# Sequence Determinants of a Nanobody Modelled on Alba

The target was the DNA/RNA-binding protein Alba.

Target sequence: MAENADVIFVGNKPPMSYVLAIITSLSSGKINEITLKARGQAITTAVDVAEITRNRFIKELQVSKIAIGTTEMPPREGENKSRMVSTMEITLTKQV

Starting nanobody, numbered sequentially along the chain: QVQLVESGGGVVQPGRSLRLSCAASGSTFNIEAMGWYRQAPGKQRELVASIKIGSGSTNYADSVKGRFTISRDNSKNTMYLQMNSLKPEDTAVYYCYADRLIILPDDIKVEVRYWGQGTQVTVSS

Structure prediction before any mutation:
């Protein structure tokens, strides 16, 4: 049996891969809430994933929290200065 | 896969101390964070303290800063919450948790949060 994911880290995979992970985790009935965490360009994907899941698969799912921030990442090759990247966390909660 | 067992709760007078323990067993590989929540009657569960395993960085609720200290013993897979200067407002069921990083077949990273069953702390005169 697959584990119930409380957090999914959104990266560069197709949006449906993350949607399926959300559906699988919530279908267990053990959790009512899941958080998507994304950085940089993956933020757009996280929003897409949340909206696809809510509108096409789990209609009772609501966006209960959005948090934004900044994190530091290691320098790119040839640079000696770290770079700052935007972050977003989207929490999806099933209504009663 | 991960079992968490709390101990150390009890009934104490205001101003006294307790130390809670949380022992982790099972598939404890890739635990990245541990911590404590508490839930008082009629209230929502709230974060009390957390520790990131890699960095050792800690976070505390404002209501417990300076009184509570979270620590971990790597050799025993055990986390502790030292609770000093206890107040009646600290009365609650205390739950430990652990966040485990799991990589799914599509190389999708997820975290799974595991919970203990809780230990009661009652602070009353």
């Amino acid at each position: 049996m697959a584990e119930n994911a409380d957090v999914i880290f959104v990266g560069n995979k197709p949006p449906m891969s993350y949607v399926l992970a959300i559906i699988t985790s919530l279908s267990s009935g053990k959790i009512n809430e899941i958080t998507l965490k994304a950085r940089g360009q993956a933020i757009t994907t996280a929003v897409d994933v949340a909206e696809i899941t809510r509108n096409r698969f789990i209609k009772e799912l609501q966006v209960s929290k959005i948090a934004i921030g900044t994190t530091e990442m290691p320098p790119r090759e040839g640079e000696n200065k770290s770079r700052m990247v935007s972050t977003m966390e989207i929490t999806l909660t099933k209504q009663v | 896969q991960v079992q968490l067992v709390e101990s150390g709760g009890g009934v104490v007078q205001p101003g006294r101390s307790l130390r809670l323990s949380c022992a982790a067993s099972g598939s404890t590989f890739n635990i990245e964070a541990m911590g404590w929540y508490r839930q008082a009657p009629g209230k929502q569960r709230e974060l009390v303290a957390s520790i990131k395993i890699g960095s050792g960085s800690t976070n505390y609720a404002d209501s417990v800063k300076g009184r509570f200290t979270i620590s971990r013993d790597n050799s025993k897979n055990t986390m502790y919450l030292q609770m000093n200067s206890l107040k009646p407002e600290d009365t609650a069921v205390y739950y430990c948790y652990a966040d485990r990083l799991i990589i799914l077949p599509d190389d999708i990273k997820v975290e799974v949060r595991y919970w203990g069953q809780g230990t009661q702390v009652t602070v009353s005169s």

Nothing here was measured in a laboratory: the structures came from a prediction model, and each effect on binding was called from the model's own confidence in the interface.

## The CDR3 Arm and the Target Strand Asp6 to Phe9

With Ile102Met and Glu111Leu, both in CDR3, the binder was predicted to hold the target more firmly, by a plain margin. Residue 111 kept its backbone pairing with Asp6 and Val7 of the target, and its side chain still lay against Val7 and Phe9. Residue 102 lost only a faint contact with the target's Glu3. A likely reason is that leucine suits these two hydrophobic neighbours better than a charged glutamate does, although the substitutions were not tested separately. Both were carried forward into the template.

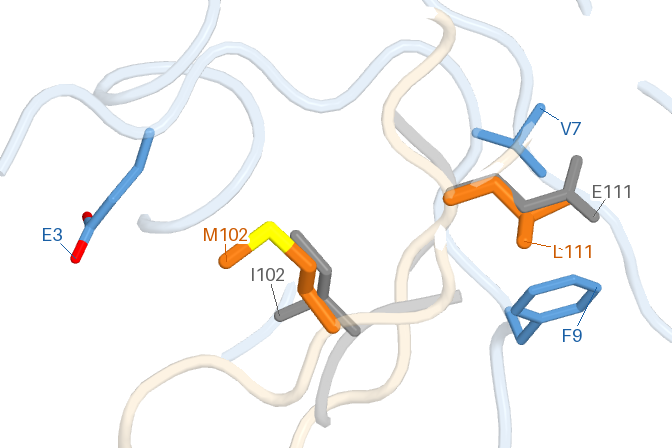
Close-up of Glu111Leu and Ile102Met, with the old side chains in gray, the new ones in orange and the target's Glu3, Val7 and Phe9 in blue. In every panel, a dashed line is a polar contact in that particular model; the description keeps to bonds found in a majority of the models.

The candidate with Leu111Asn and Arg113His, modelled in complex with Alba, was seemingly a much weaker binder. In the template, Leu111 covered Val7 and Phe9, while Arg113 bonded to Asp6 through its backbone and rested its side chain against the same residue. The model could not place the altered loop with any assurance. Polar asparagine probably suited the hydrophobic pair poorly, but the change at 113 may have contributed. Neither substitution was kept.

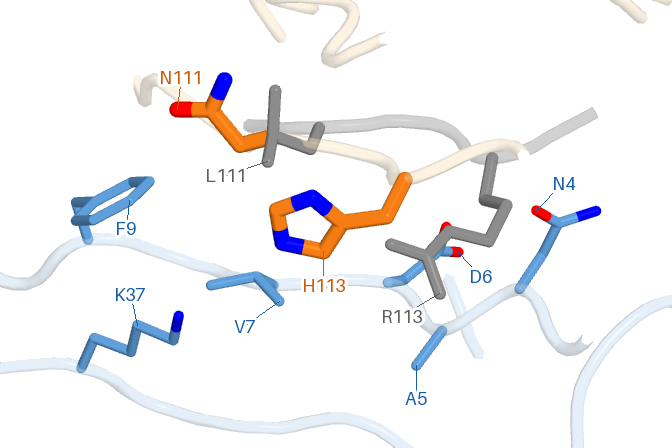
Close-up of Leu111Asn and Arg113His near the target's Asp6, Val7 and Phe9.

The candidate with Ile108Val and Lys109Glu, scored against the target, showed a large loss in predicted affinity. The listed contacts did not explain it: residue 108 still touched Ser17 and Tyr18 on the target's helix, and residue 109 still paired with Phe9 through its backbone and lay against it. The pair combined a slightly smaller side chain with a reversal of charge, and the result could not be divided between them. The template stayed as it was.

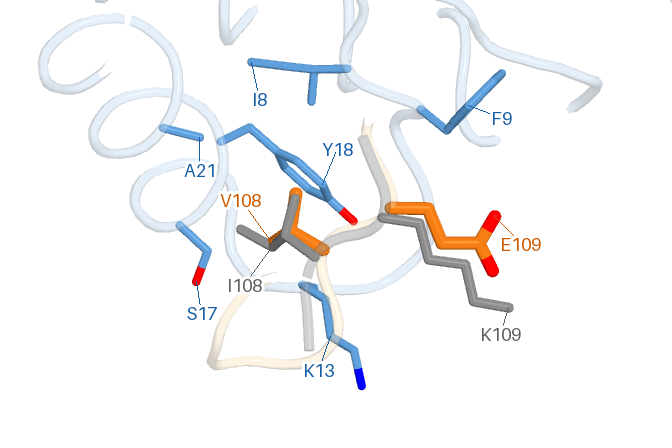
Close-up of Ile108Val and Lys109Glu near the target's Phe9, Ser17 and Tyr18.

The effect of Asp107Ser, Ile108Pro and Arg113Tyr on binding, judged against the template, was predicted to be a large reduction. Before the change, Asp107 made a marginal contact with the target's Lys13, Ile108 sat against Ser17 and Tyr18, and Arg113 engaged Asp6. None of these could be located reliably afterwards. Proline's rigid backbone may have disturbed the loop, though two other changes accompanied it. All three were dropped.

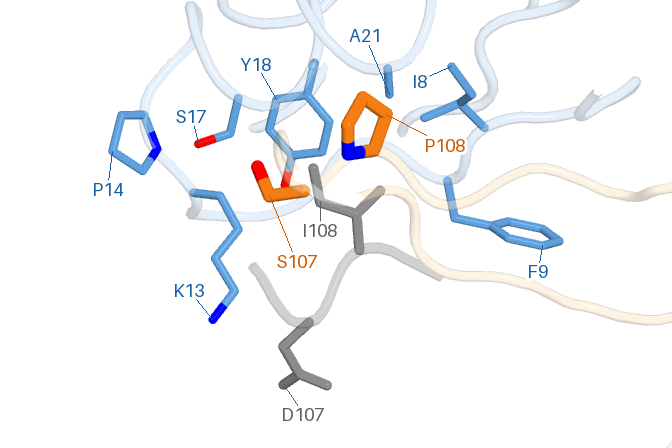
Close-up of Ile108Pro and Asp107Ser, laid onto the template's pose, near the target's Lys13, Ser17 and Tyr18.

## CDR1 and CDR2

Phe29Ser and Glu32Gln in CDR1, together with Gly54Arg in CDR2, left the nanobody an equally good binder by prediction. None of the three positions had a lasting contact with Alba before or after substitution. This fits the neutral result: a change of polarity, charge or size would be expected to matter little where no target residue is near. The template was not altered.

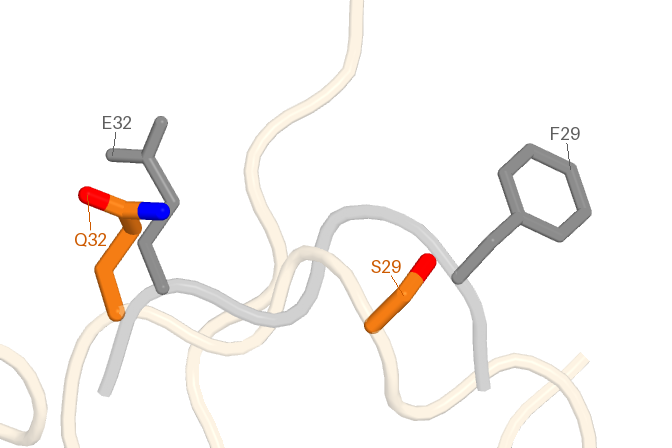
Close-up of Phe29Ser and Glu32Gln, with no target residue close enough to be drawn.

## The Centre of CDR3

The binder was changed by Lys109Asn and Val110Asn, and what followed for predicted binding was severe impairment. In the template, Lys109 paired with Phe9 through its backbone and lay against it, while the neighbouring Val110 rested on the target's Ala5 and Ile8. The modelled position of both residues became uncertain. Loss of a hydrophobic side chain facing Ala5 and Ile8 is a reasonable explanation, but the share due to Lys109 is unknown. Neither asparagine was retained.

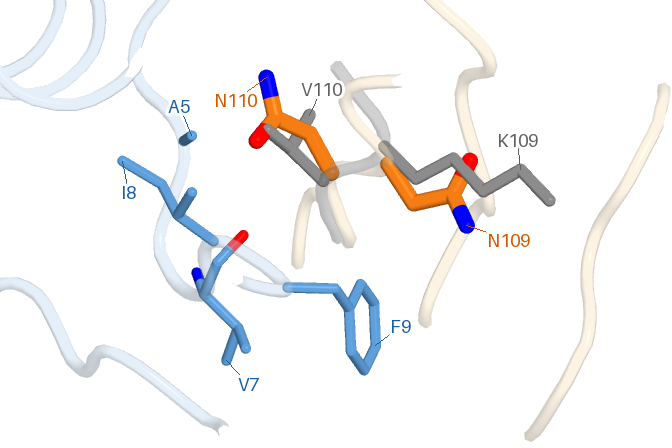
Close-up of Lys109Asn and Val110Asn, laid onto the template's pose, near the target's Ala5, Ile8 and Phe9.

With Leu101Met and Val110Ile, the binder was predicted to hold the target just as firmly. Met101 rested more fully on Phe9 than Leu101 had, and Ile110 kept the contacts of Val110 with Ala5 and Ile8. Both substitutions exchanged one hydrophobic side chain for another of similar character, which probably explains why so little changed. With no gain predicted, the template kept Leu101 and Val110.

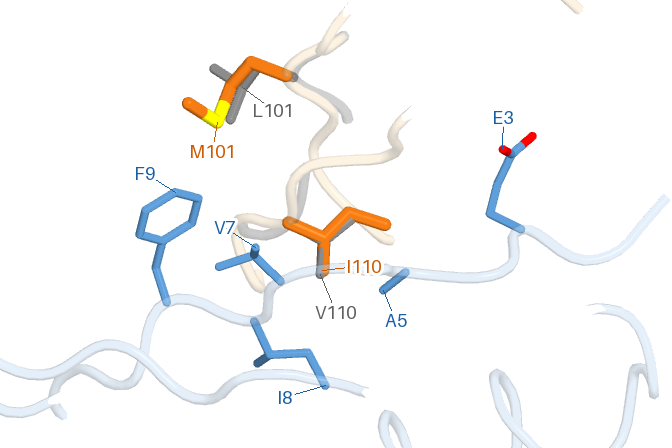
Close-up of Val110Ile and Leu101Met near the target's Ala5, Ile8 and Phe9.

The candidate with Ile108Val and Leu111Glu, modelled in complex with Alba, was seemingly a weaker binder, by a plain margin. Val108 still touched Ser17 and Tyr18, and Glu111 kept both its backbone pairing with Asp6 and Val7 and its place beside Val7 and Phe9. The kinds of contact were therefore unchanged. The restored glutamate again set a charge beside hydrophobic residues, a likely handicap, although the smaller Val108 may also have played a part. The template kept Ile108 and Leu111.

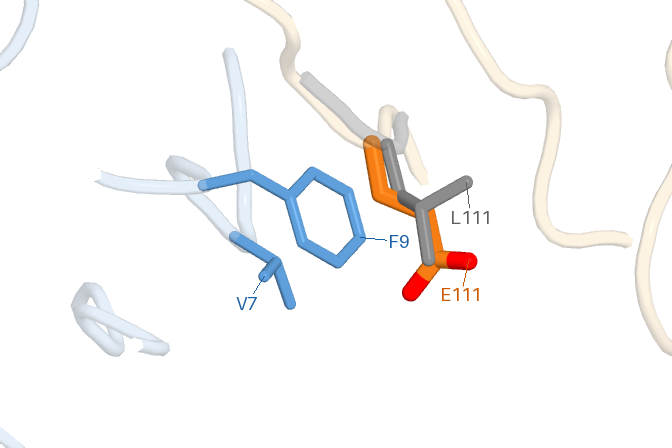
Close-up of Leu111Glu near the target's Val7 and Phe9.

The candidate with Leu104Met, Val110Ile and Arg113Leu, scored against the target, showed a large loss in predicted affinity. Leu104 had made slight contact with the target's Ala21, Val110 had covered Ala5 and Ile8, and Arg113 had engaged Asp6. The new loop was not modelled dependably. Ile110 had been neutral alongside Met101, so suspicion falls more on the other two. Arg113Leu removed a positive charge beside an acidic residue, a plausible cost. The template was left intact.

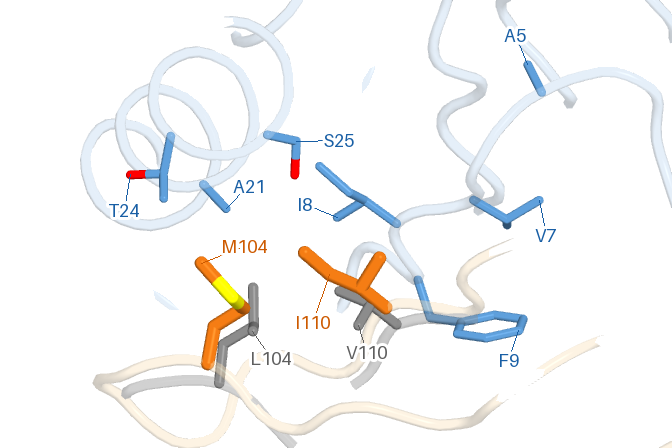
Close-up of Val110Ile and Leu104Met near the target's Ala5, Ile8 and Ala21.

The effect of Pro105Arg, Lys109Val and Val110Leu on binding, judged against the template, was predicted to be a large reduction. Pro105 had no lasting contact with Alba, whereas Lys109 had paired with Phe9 and Val110 had sat against Ala5 and Ile8. The model gave no trustworthy placement for the replacements. Leu110 remained hydrophobic, so loss of that character cannot be the explanation at 110, and the contacts do not show which change was responsible. None was adopted.

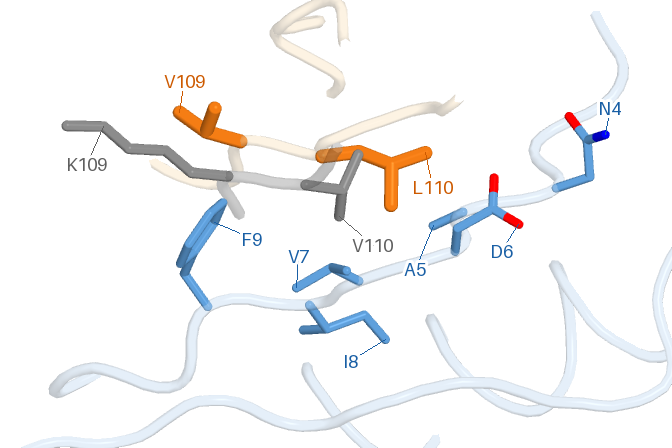
Close-up of Val110Leu and Lys109Val, laid onto the template's pose, near the target's Ala5, Ile8 and Phe9.

Pro105Tyr, Val110Tyr and Leu111Tyr left the nanobody a far weaker binder by prediction. Val110 and Leu111 had supplied neighbouring hydrophobic contacts, the first with Ala5 and Ile8, the second with Val7 and Phe9. With three tyrosines, the arrangement of the loop could no longer be predicted securely. Two bulky aromatic rings in place of compact aliphatic side chains may have been too large for this surface. The template did not change.

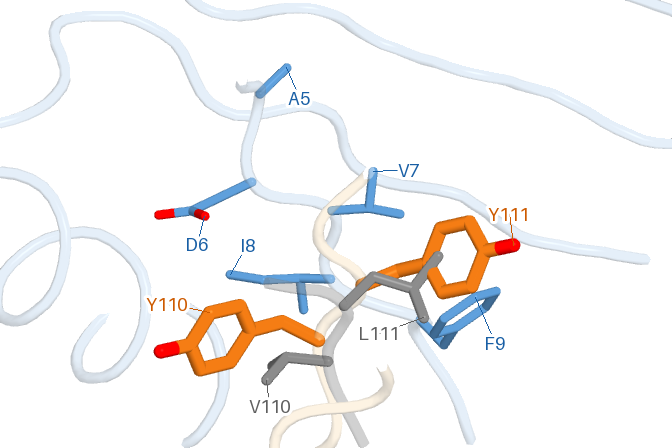
Close-up of Leu111Tyr and Val110Tyr near the target's Ala5, Val7, Ile8 and Phe9.

The binder was changed by Ile108Trp, Val110Trp and Leu111Asp, and what followed for predicted binding was severe impairment. The template's contacts with Ser17 and Tyr18 from residue 108, with Ala5 and Ile8 from 110, and with Val7 and Phe9 from 111 were no longer modelled with certainty. Two much larger side chains and a new negative charge on the hydrophobic stretch offer a combined explanation, but not a way to rank the three. All were discarded.

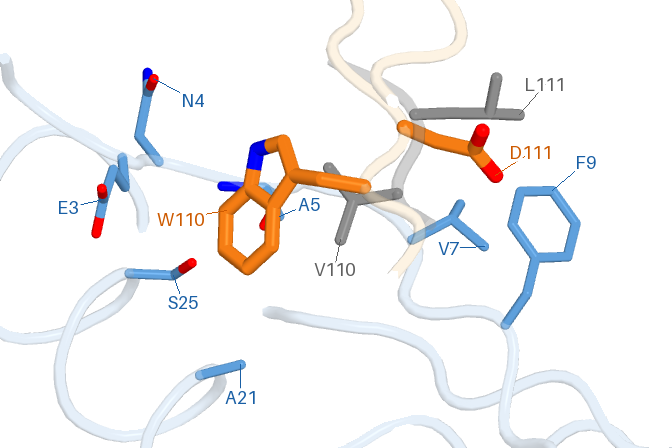
Close-up of Val110Trp and Leu111Asp, laid onto the template's pose, near the target's Ala5, Val7 and Phe9.

With Ile108Leu and Leu111Gly, the binder was predicted to hold the target much less firmly. Leu111 had covered Val7 and Phe9, and Ile108 had touched Ser17 and Tyr18; the altered loop had no dependable modelled position. Glycine has no side chain with which to cover the hydrophobic pair, the likelier source of the loss. Leu108 was not isolated, however, and so was not cleared. The template retained both original residues.

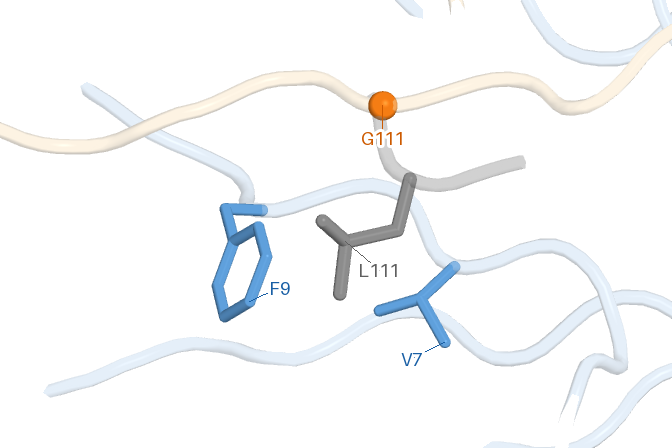
Close-up of Leu111Gly near the target's Val7 and Phe9.

The candidate with Lys109Phe, Val110Tyr and Arg113His, modelled in complex with Alba, was seemingly a much weaker binder. The template residues had met Phe9, the Ala5 and Ile8 pair, and Asp6 respectively, and none of these contacts could be confirmed after substitution. As with the earlier aromatic replacements at 110, excess bulk may have been a factor, but the contacts do not separate it from the changes on either side. None of the three was carried forward.

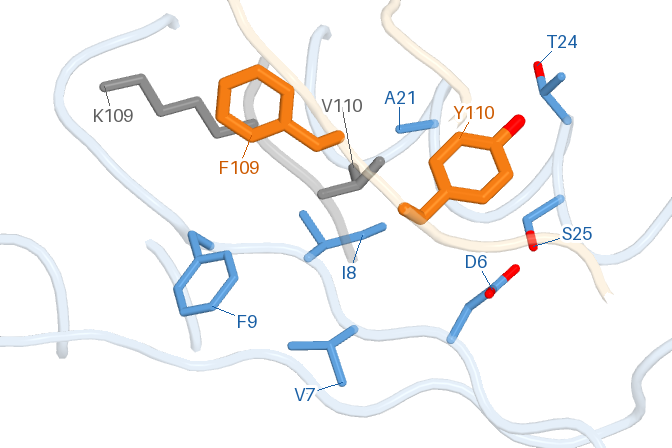
Close-up of Lys109Phe and Val110Tyr near the target's Ile8, Phe9 and Ala21.

## CDR2 and the Edge of CDR3 near Glu3

The candidate with Lys52Ser in CDR2 and Leu104Phe and Leu111Ile in CDR3, scored against the target, showed a plain gain in predicted affinity. Residue 52 had no lasting contact in either form. Phe104 replaced a slight touch on Ala21 with fuller contact with Glu3, Ala5 and Ala21, and Ile111 kept every contact of Leu111. Elsewhere, Asp106 gained contact with Ser17, and Ile108 with Lys13. The larger aromatic ring at 104 probably helped, though it was not tested alone. All three entered the template.

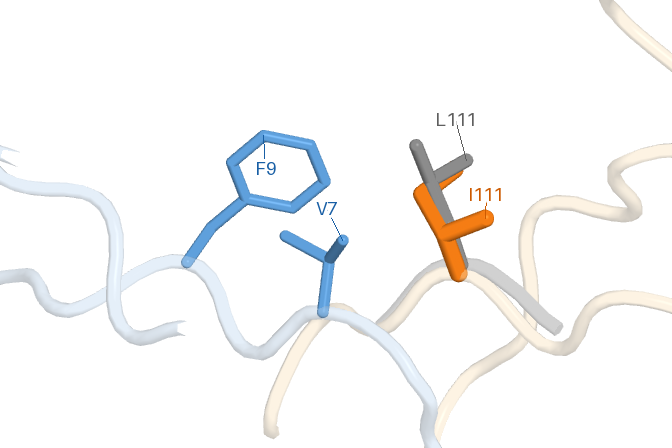
Close-up of Leu111Ile near the target's Val7 and Phe9.

The effect of Met102Ala and Tyr114His on binding, judged against the new template, was predicted to be a plain improvement. The contacts do not explain it. Met102 had rested on Glu3, which Ala102 only grazed, and the hydrogen bond from Tyr114 to Glu3 was lost without replacement. Contacts of Phe104 with Ala21, Ile108 with Lys13 and Val112 with Asn4 also disappeared. Both substitutions were nevertheless carried forward.

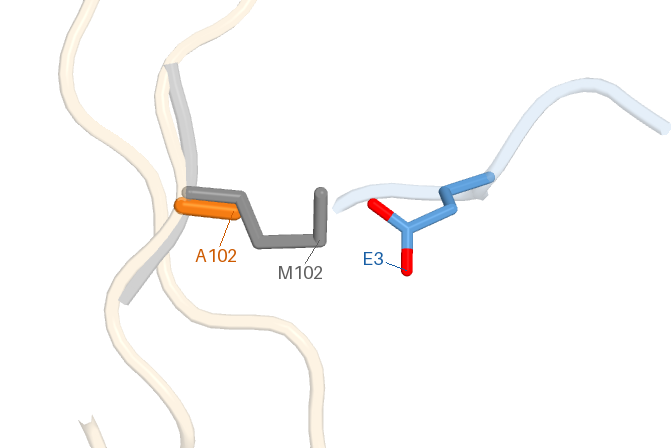
Close-up of Met102Ala near the target's Glu3.

Lys109Pro and Ile111Leu left the nanobody a far weaker binder by prediction. Lys109 had paired with Phe9 through its backbone, and Ile111 with Asp6 and Val7; neither pairing was modelled reliably afterwards. Leu111 had served in an earlier template, so Pro109 is the likelier cause: proline lacks the backbone N–H group that other residues offer for hydrogen bonding. The template kept Lys109 and Ile111.

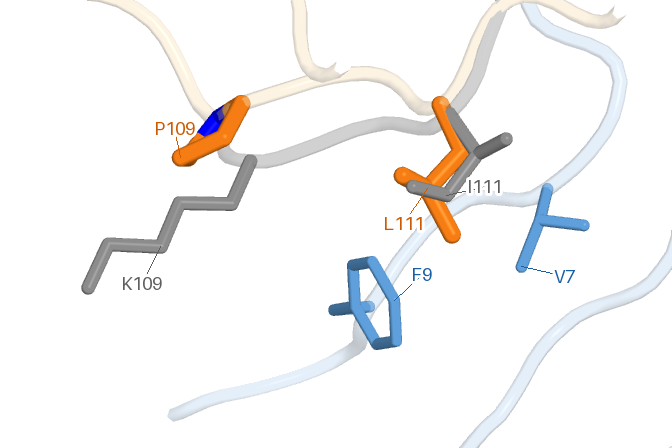
Close-up of Ile111Leu and Lys109Pro, laid onto the template's pose, near the target's Val7 and Phe9.

The binder was changed by Asp106Glu, Val112Trp and Arg113Glu, and what followed for predicted binding was severe impairment. In the template, Asp106 hydrogen-bonded to Ser17, Val112 lay against Glu3, and Arg113 engaged Asp6. Placement of all three became unreliable. Arg113Glu set a negative charge near the acidic Asp6, where repulsion would be expected, but the other two changes could also have contributed. None was accepted.

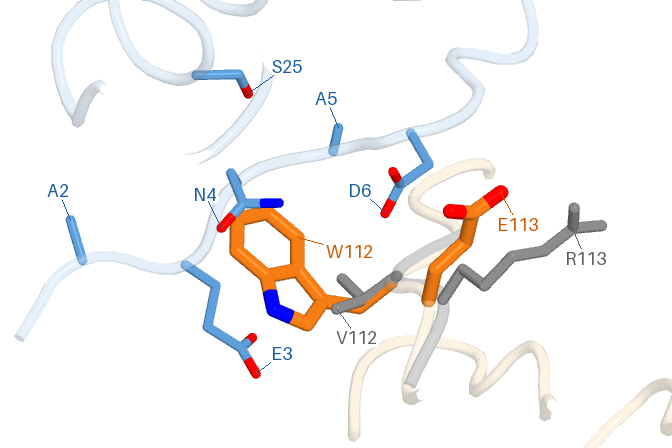
Close-up of Val112Trp and Arg113Glu, laid onto the template's pose, near the target's Glu3, Asn4 and Asp6.

## The Complete Modelled Interface

The best design overall was therefore the template reached with Met102Ala and Tyr114His. Relative to the starting nanobody it carried Lys52Ser, Ile102Ala, Leu104Phe, Glu111Ile and Tyr114His, and it was predicted to bind far more strongly.

Final nanobody: QVQLVESGGGVVQPGRSLRLSCAASGSTFNIEAMGWYRQAPGKQRELVASISIGSGSTNYADSVKGRFTISRDNSKNTMYLQMNSLKPEDTAVYYCYADRLAIFPDDIKVIVRHWGQGTQVTVSS

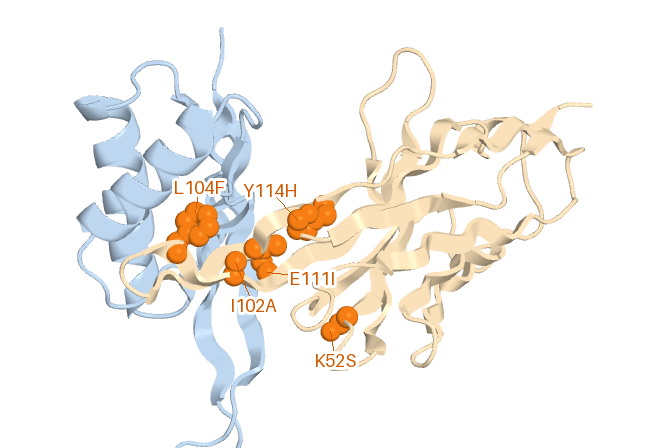
The whole final complex, with the target in pale blue, the binder in pale orange and the side chains that differ from the start as orange spheres.

## What Alba Wants from a Binder

The predictions favored a CDR3 that paired its backbone with the target strand Asp6 to Phe9 and covered that strand with compact hydrophobic side chains. At 111, leucine and isoleucine appeared in the improved designs, whereas charged, polar, aromatic or absent side chains appeared only in weaker candidates. At 110, valine served well beside Ala5 and Ile8 and isoleucine was tolerated once; asparagine, tyrosine and tryptophan accompanied large losses, as did leucine, for less obvious reasons.

Ile108, against Ser17 and Tyr18, was best left alone, since every candidate that replaced it scored worse. The same held for Lys109 beside Phe9, where proline was the most suspect replacement, and for Arg113, whose positive charge suited Asp6. These positions were always changed in company, so their separate contributions remain uncertain.

Around this core, the predictions favored phenylalanine at 104, near Glu3, Asn4 and Ala5, and the retention of Asp106, which bonded to Ser17. The final model also showed a salt bridge between Arg100 and the target's Glu3. Alanine at 102 and histidine at 114 came with a gain that the contacts leave unexplained. The CDR1 and CDR2 positions tested lay away from the target and offered little evident leverage. The main things to avoid were charge or polarity facing Val7 and Phe9, large aromatic rings at 110 and 111, and loss of the positive charge beside Asp6.